# A nanobody against leucyl/phenylalanyl-tRNA--protein transferase

The target was bacterial leucyl/phenylalanyl-tRNA--protein transferase, an enzyme that marks proteins for degradation by adding leucine or phenylalanine to their N-termini. The site combined a glutamate-rich helix, a short strand and neighbouring loops.

Target sequence: MVTERSAGARQCRLVPPEFLGNLLDQNPFPDPRQANSDGLLAYGGGLEPERLLAAYAQGVFPWYESSPILWYSPDPRAVLFPEELRINRSLAKSLRRHRYALTMDSDFRGVIEACAQTPRPGQSGTWINEAMIEAYCALHALGFAHSVEARLEGELVGGIYGLSLGAAFFGESMFSRRSDASKVALVALVERMRSWGFHVLDCQAHTPNTEAMGAVLWPREAFLELLAVALEAPTRCGTWELAEPPQNRRPGESHGGGADGE

Starting nanobody: QVQLQESGGGLVQAGGSLRLSCAAAGRTFSIIAMGWFRQAPGKEREFVGTMFSRSGNTYYADSVKGRFIISRDNAKNTVYLQMNSLKPEDTAVYYCAAFVIDEGLGYGHTYWGQGTQVTVSS

Here is the predicted structure of the unmutated complex.
């Protein structure tokens, strides 16, 4: 059951993957393979926490301006593996300057509201409407939605938010009001994901930004199998915090081996 | 660390066939999937196909479905790409990829081969 609520900030706990069984049984979606060429799978219903969690567990998410709710599972899917995060020279410089103060889960509402106000190419940004904001804030209160805040002189100037299920993270949106602020927040998120053994960050759709950061396009069906594997892991439910960096260690230092494409 | 050894590229006439292989080796790893990507000159690297280790399920890009077949040799941690009915548009560098949970690192990781050239002449 996802009805357990914390009173204020709560210690993060591991929820066994069996909790998804009831959610999936009570919140079925059509087979995502039936989505049309634009990724539209279904419409209607509500944004209850259990329905949202069940949707994400099936590779489905809501994306709409006004009622009814539209549910999508796009093909292809953009995915980022934590070790494949690309940090180009400009971003590495921004990280070394320690320009932004970073936190997790300290202002989830502020981050999602800022994302809702950000213009998007081909979009007004209205898909993050008031009902969506309230629904994802409810998921945050339950410990399934998380944010990274980037601040300059106390002002929120960038951030990213998304959902966590098992070893998968679903990156919903990010915003930047200062150079690289959203990318610095993404790096911090991915570093925390690495430290916790996450398998994949789902970026949903292809963009030049996600490609530049190291996302790779997968056919939806292949992504759904990646997701099923990731969901066998426990879910880190609760309030997230950034790891305290070692005193003599710089950001971006000592990444593991593997591909380092820029 | 996982190391990938690719082989089997070369020049082939349109309508012909070619078989690529990719062997994965390393001290400890749990392979989620192995597969193939390709990159033609001036284009982005694109998904060709993958096979998931536990289920045996295979997935292919639409441009190669019905012509390319992924198979494996369980004993050798090797995946194969049988490419049939080749077209000039299949000309590319083909990269093997292994998507693993690295037992030493504890998280998901992608390893890439160095690539092998496939050239399809008309």
């Amino acid at each position: 059951m996802v009805t357990e609520r914390s009173a204020g900030a709560r210690q993060c706990r591991l929820v066994p993957p069996e909790f998804l069984g009831n959610l999936l049984d009570q919140n079925p979606f059509p087979d995502p393979r039936q989505a049309n060429s634009d990724g539209l799978l279904a419409y209607g219903g509500g944004l209850e926490p259990e329905r949202l969690l069940a949707a994400y567990a099936q590779g489905v998410f809501p994306w709409y301006e006004s009622s009814p709710i539209l549910w999508y599972s796009p093909d292809p899917r953009a995915v980022l593996f934590p070790e494949e995060l690309r940090i180009n020279r400009s971003l590495a410089k921004s990280l070394r300057r320690h320009r932004y103060a970073l936190t997790m889960d300290s202002d989830f509402r502020g981050v999602i509201e800022a994302c809702a106000q950000t213009p998007r190419p081909g979009q007004s940004g209205t898909w993050i409407n008031e009902a969506m904001i309230e629904a994802y804030c409810a998921l945050h209160a339950l410990g399934f939605a998380h944010s990274v805040e980037a601040r300059l002189e106390g002002e929120l100037v960038g951030g990213i938010y998304g959902l966590s299920l098992g070893a998968a993270f679903f990156g919903e949106s990010m915003f930047s009001r200062r150079s690289d602020a959203s990318k610095v927040a993404l790096v911090a998120l991915v570093e925390r994901m690495r430290s916790w053994g996450f398998h994949v960050l789902d970026c949903q759709a292809h963009t030049p930004n996600t490609e530049a950061m190291g996302a790779v396009l997968w056919p939806r069906e292949a992504f759904l199998e990646l997701l099923a594997v990731a969901l066998e892991a426990p879910t880190r439910c609760g309030t997230w915090e950034l790891a305290e960096p070692p005193q003599n260690r710089r950001p971006g230092e000592s990444h593991g081996g593997g591909a380092d494409g820029e | 660390q996982v190391q990938l050894q690719e082989s089997g590229g070369g020049l082939v006439q349109a309508g012909g066939s070619l078989r690529l292989s990719c062997a994965a080796a390393g001290r400890t790893f749990s392979i989620i999937a192995m597969g193939w990507f390709r990159q033609a000159p001036g284009k982005e690297r694109e998904f060709v196909g993958t096979m998931f280790s536990r289920s045996g399920n295979t997935y292919y890009a639409d441009s190669v479905k019905g012509r390319f077949i992924i198979s494996r040799d369980n004993a050798k941690n090797t995946v194969y790409l049988q490419m049939n009915s080749l077209k000039p548009e299949d000309t590319a560098v083909y990269y093997c990829a292994a998507f693993v949970i690295d037992e030493g690192l504890g998280y998901g990781h992608t390893y890439w081969g160095q690539g092998t050239q496939v050239t399809v002449s008309s």

All structures and binding effects described here were predicted by computation, and none was measured. Numbering is sequential along each chain and follows no antibody scheme.

At the start, the binder's CDR2 lay along the target helix carrying E225 and L226, framework residue F47 rested against target W218 and P219, and CDR3 reached target F81, E83, G197 and H199. Each design was made from the best one so far, called the template, and compared with it.

## CDR3 at the loops and CDR2 at the helix

The first replacement, G108->A, altered a CDR3 glycine that only grazed target E83, F198 and H199. With it applied, predicted binding to the target was enhanced, and the design became the template. The new methyl group rested against target H199. It probably filled a small gap, and alanine may also have made the loop less flexible.

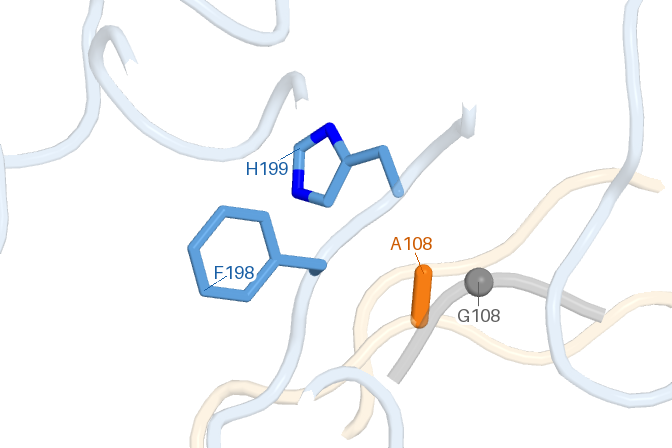
Binder G108->A beside target F198 and H199, with the old side chain in gray, the new one in orange and target residues in blue. Dashes in these pictures mark polar contacts in a single prediction; the discussion ignores those that don't recur across predictions.

F52->Y added a hydroxyl to a CDR2 ring that lay against target E225 and L226. Bearing this replacement, the binder was predicted to bind far less strongly, and the template was kept. The variant could not be placed reliably on the target. One reading is that the ring sat too snugly to admit a polar group needing both room and a hydrogen-bond partner.

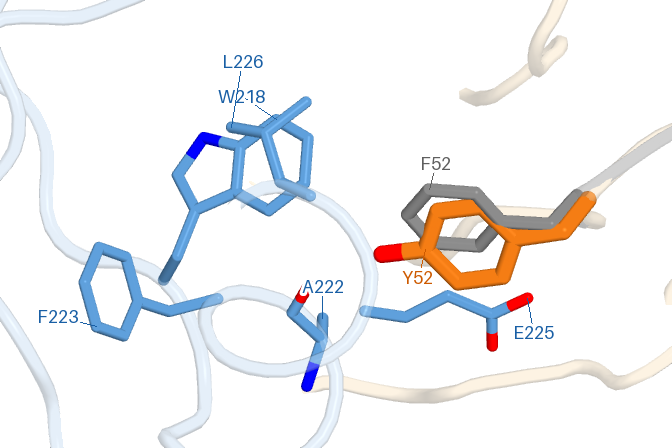
Binder F52->Y laid onto the template's pose, among target W218, A222, F223, E225 and L226.

Y111->H changed a CDR3 residue with no lasting target contact. It was flagged as a possible no-op for predicted affinity and was not carried forward. The histidine found no steady partner either, which probably explains the indifference, although binder F37 gained a contact with target V216.

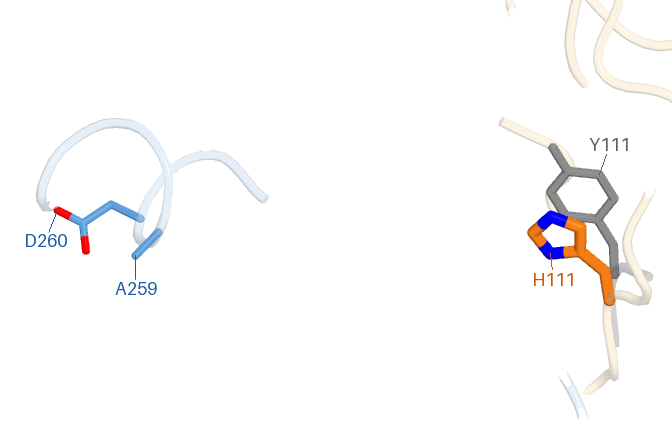
Binder Y111->H, shown with target A259 and D260.

The next design combined Y59->D, I101->L and Y111->V. In CDR2, Y59 had covered target E221, A222 and E225 and hydrogen-bonded to E225. In CDR3, I101 had touched target H199, while Y111 had no steady partner. With these applied, modelled binding was reduced, and the template stood.

The binder adopted a different pose, with D59 near the like-charged target D75, L101 against target H199, L226 and V229, and V111 still free. Trading an aromatic ring for a carboxylate beside an acidic helix was a plausible cause, though that replacement was not isolated.

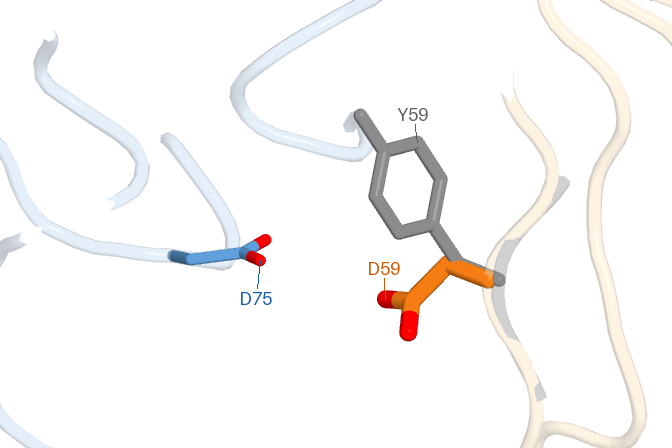
Binder Y59->D near target D75, with the old binder laid onto the new pose.

F52->L, Y59->F and Y107->F came together. Binder F52 had met target E225 and L226, Y59 had lain on the helix with its bond to E225, and CDR3's Y107 had brushed target R194 and G197. Bearing all three, the binder was expected to bind far more weakly, and they were dropped. No dependable pose emerged. Losing the flat ring at binder position 52 or the hydroxyl at 59 could have loosened the hold on the helix.

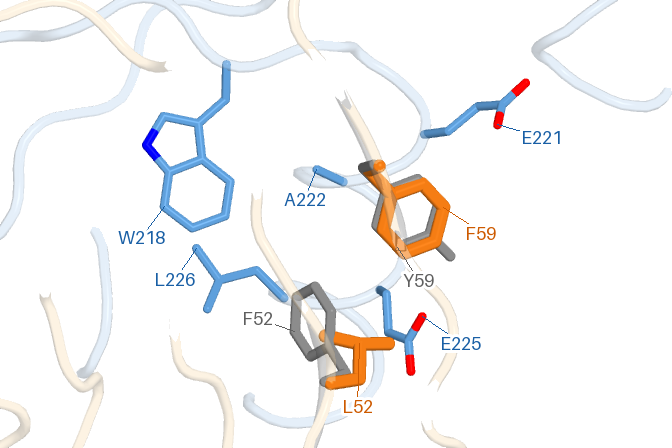
Binder F52->L and Y59->F laid onto the template's pose, with target W218, E221, A222, E225 and L226.

Y59->Q, made alone, replaced the tyrosine that spanned target E221, A222 and E225. It was flagged for a large predicted affinity loss and was not kept. The pose shifted, and the glutamine hydrogen-bonded to target D75. Binder N57 gained a bond to target E221 and binder Y107 met target E83, while binder F47 left target W218 and binder E44 moved away from the like-charged target E211. Hydrogen-bonding ability was apparently no substitute for the tyrosine, whose broad ring may have helped set the binder's position.

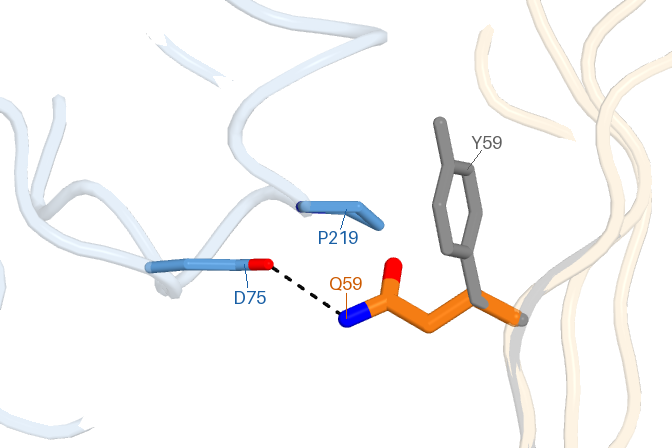
Binder Y59->Q with target D75 and P219, the old binder laid onto the new pose.

## The base of CDR3

H109->R and T110->L changed adjacent binder residues. The histidine had skimmed target E83, and the threonine had shared a backbone hydrogen bond with it. With the pair applied, computed binding was enhanced, and both joined A108 in the template. R109 still made only glancing contact with target E83, whereas L110 settled against target F81 and E84. Leucine meeting an aromatic ring seemed the likelier source of the gain, but a positive charge near the glutamates may also have helped, and the two were not separated.

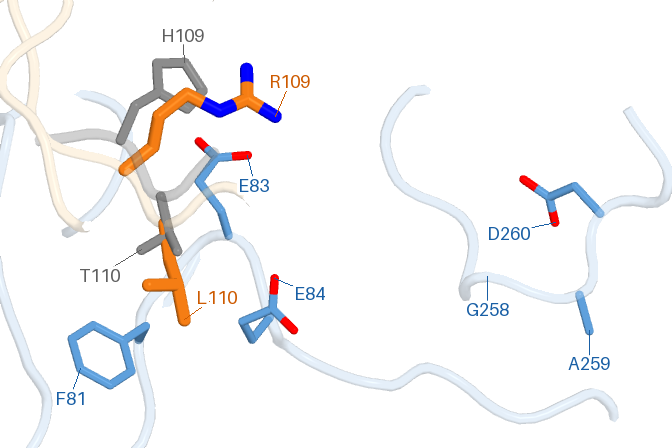
Binder T110->L and H109->R beside target F81, E83 and E84.

## The helix face and the rim of the site

F52->Y, Y59->F and Y107->F were then combined. Binder F52 had contacted target A222, E225 and L226, binder Y59 had held its place and bond at target E225, and binder Y107 had leaned on target G197. Bearing these replacements, the binder was predicted to bind far less strongly, and the template was retained. Its placement was too uncertain to read contacts from. F52->Y had been about as damaging alone, so it could have sufficed to explain the loss.

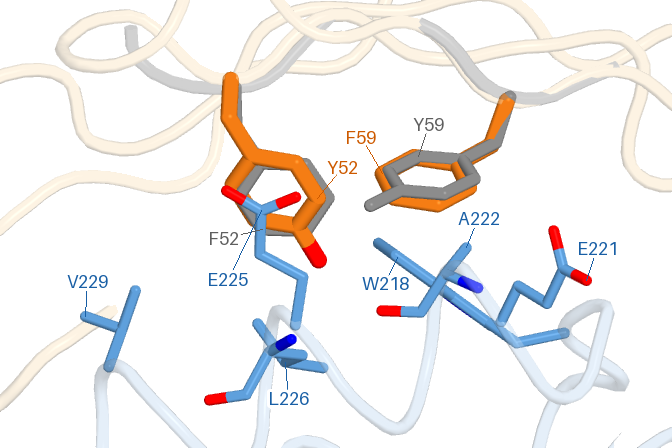
Binder F52->Y and Y59->F laid onto the template's pose, with target W218, E221, A222, E225, L226 and V229.

Y107->L removed the CDR3 ring that lay against target G197. The prediction flagged it as roughly neutral for affinity, and the tyrosine stayed. Leucine made only light contact with target R194, S195 and G197, suggesting that the ring had contributed little in this template.

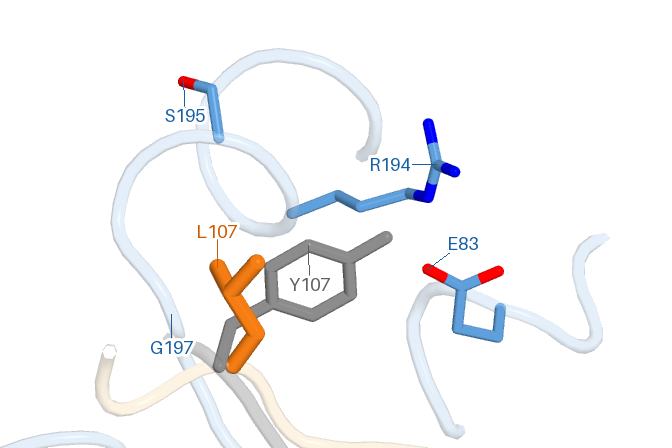
Binder Y107->L with target E83, R194, S195 and G197.

Another design joined F52->N and N57->F to Y107->L. Binder F52 had sat against target A222, E225 and L226, binder N57 had hydrogen-bonded to target E225, and binder Y107 had touched target G197. With the set applied, expected binding fell sharply, and it was discarded. No trustworthy pose was found. Since Y107->L had been tolerated alone, the likely cause lay in CDR2, which lost both a hydrophobic ring and a hydrogen-bond donor.

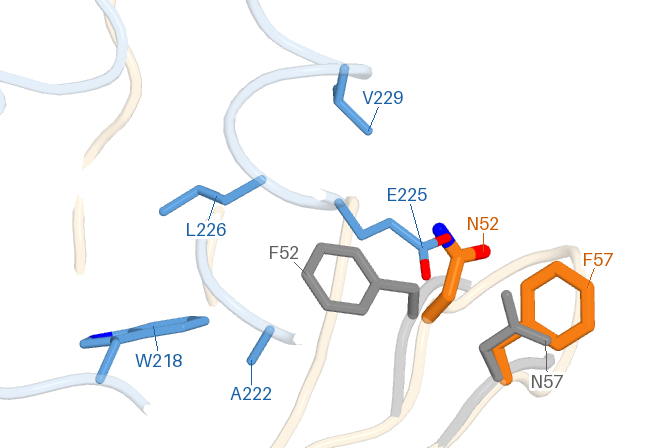
Binder F52->N and N57->F laid onto the template's pose, with target W218, A222, E225, L226 and V229.

R54->E reversed the charge of a CDR2 residue that formed a salt bridge with target E232. Bearing it, the binder bound less strongly in the prediction, so the arginine was kept. The glutamate had no stable partner, and the lost attraction to an acidic surface probably accounted for the decline.

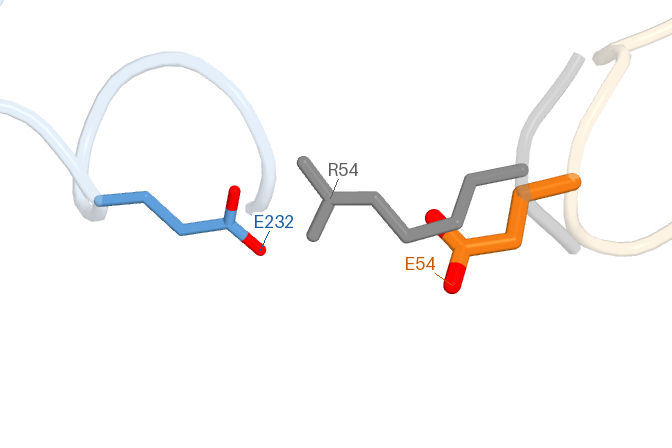
Binder R54->E with target E232.

F52->H and Y59->F altered the binder rings that together covered target E221, A222, E225 and L226. The pair was flagged for a large loss of computed affinity and was set aside. The binding geometry was left uncertain. Histidine is smaller and more polar than phenylalanine, and F59 lacked the hydroxyl for bonding to target E225, so either replacement could have contributed.

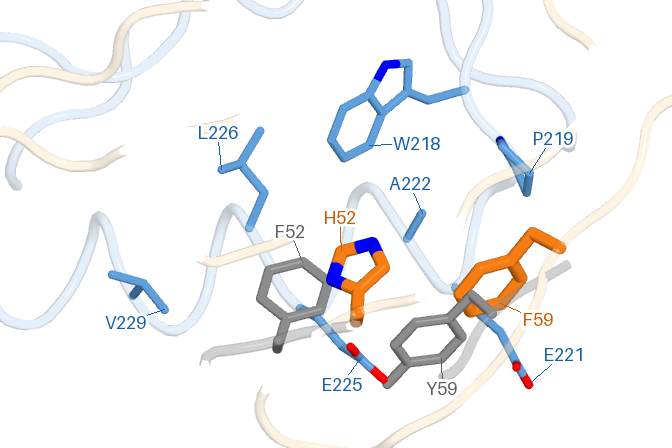
Binder Y59->F and F52->H with target W218, P219, E221, A222, E225, L226 and V229.

## Around target F81, H199 and W218

S55->V in CDR2 accompanied R109->F and L110->I in CDR3. The serine had hydrogen-bonded to target E225, the arginine had grazed target E83, and the leucine had rested on target F81 and E84. With these applied, predicted binding was greatly reduced, and the template was unchanged.

V55 lost steady contact, F109 remained marginal at target E83, and I110 kept only target F81. Binder F99 moved from target H199 and L226 to W218, while binder I101 met target H199. The missing serine hydrogen bond and a poorer fit at 110 were both plausible causes.

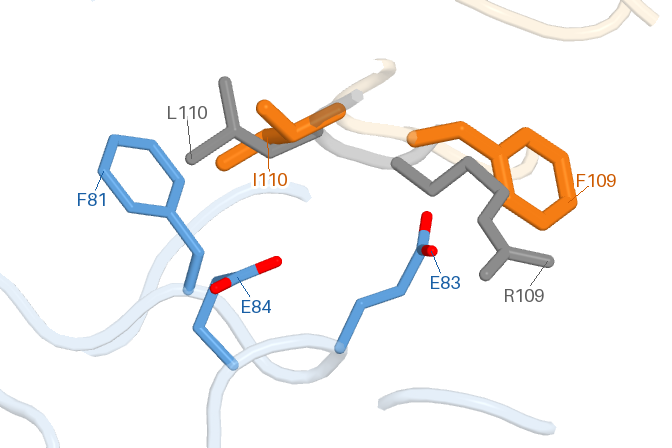
Binder L110->I and R109->F beside target F81, E83 and E84.

A33->F enlarged a CDR1 residue that had no regular contact with the target. Bearing this replacement, the binder was predicted to bind more strongly, and it became the template. The new ring reached target F81 and W218, probably filling an empty hydrophobic space. Binder F52 gained contact with target W218 as binder F37 lost it, and binder I101 came against target H199.

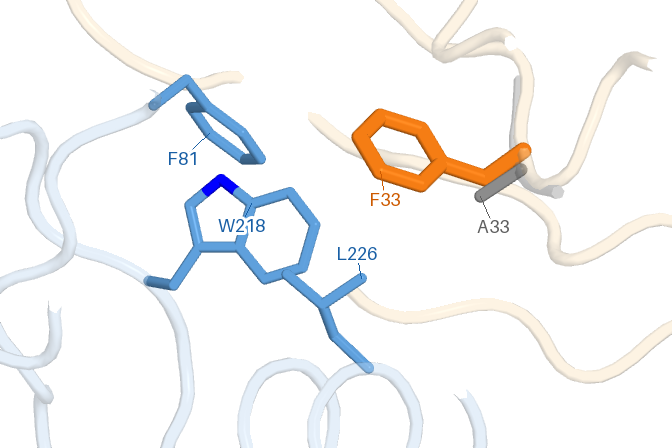
Binder A33->F with target F81, W218 and L226.

Y107->Q put an amide in place of a ring that by then only brushed target G197. It was flagged as making little difference to modelled affinity and was not adopted. Glutamine touched target G197 just as lightly, consistent with a tolerant position at the rim.

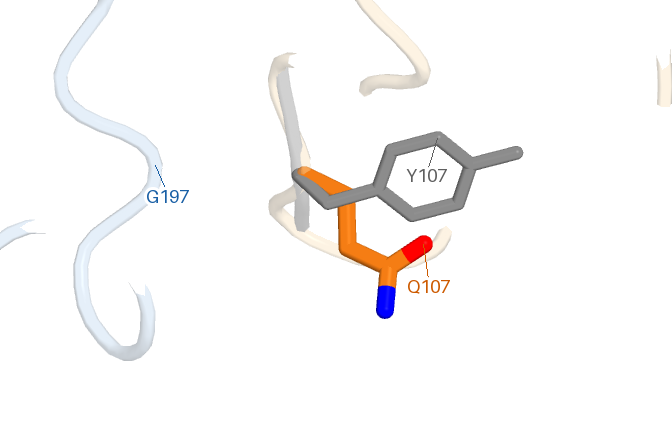
Binder Y107->Q beside target G197.

F29->S in CDR1 was combined with F99->L and D102->I in CDR3. Binder F99 had contacted target F81, H199 and L226, while the other two had no persistent partners. With the three applied, predicted binding was enhanced, and the design became the template.

L99 retained only target H199, and S29 and I102 remained unengaged. Elsewhere, binder F33, T50 and L105 gained contacts with target L226, W218 and P234 respectively, while binder I101 left target H199. A smaller residue at 99 may have given F33 room to settle, but no design isolated that effect.

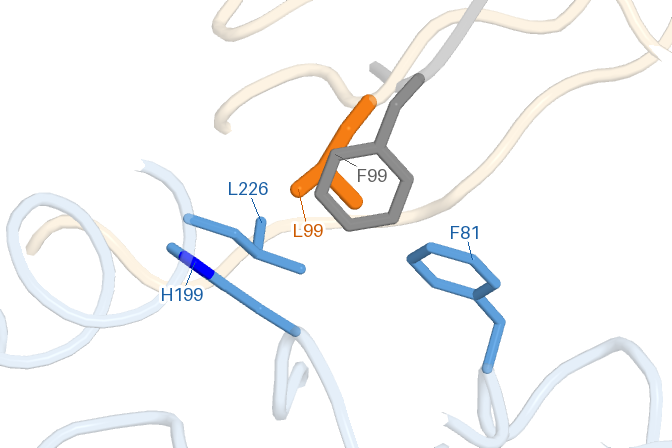
Binder F99->L with target F81, H199 and L226.

## The whole interface

That design was the best overall and was predicted to bind far better than the starting nanobody. It carried F29->S, A33->F, F99->L, D102->I, G108->A, H109->R and T110->L.

Final nanobody: QVQLQESGGGLVQAGGSLRLSCAAAGRTSSIIFMGWFRQAPGKEREFVGTMFSRSGNTYYADSVKGRFIISRDNAKNTVYLQMNSLKPEDTAVYYCAALVIIEGLGYARLYWGQGTQVTVSS

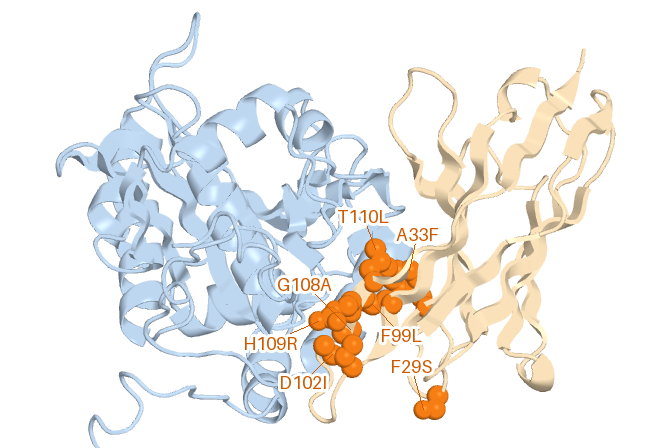
The final complex, with the target in pale blue, the binder in pale orange and side chains that differ from the start as orange spheres.

Along the target helix, the predictions favored the original CDR2: phenylalanine at 52, tyrosine at 59, small hydrogen-bond donors at 55 and 57 facing target E225, and arginine at 54 opposite target E232. The case for 55, 57 and the Y59 hydroxyl itself rested on contacts and combined replacements only.

Beside the helix, they favored added nonpolar contact, with an aromatic ring at binder position 33 against target F81 and W218, and alanine at 108 against target H199. Leucines at binder positions 99 and 110 belonged to favored combinations, while 107 and 111 accepted the single replacements tried without benefit.

The predictions argued against acidic residues at binder positions 54 and 59, giving up the ring at 59, and removing donors to target E225. They argued most consistently against disturbing binder F52, since every design that changed it, even by one hydroxyl, was predicted to bind far more weakly.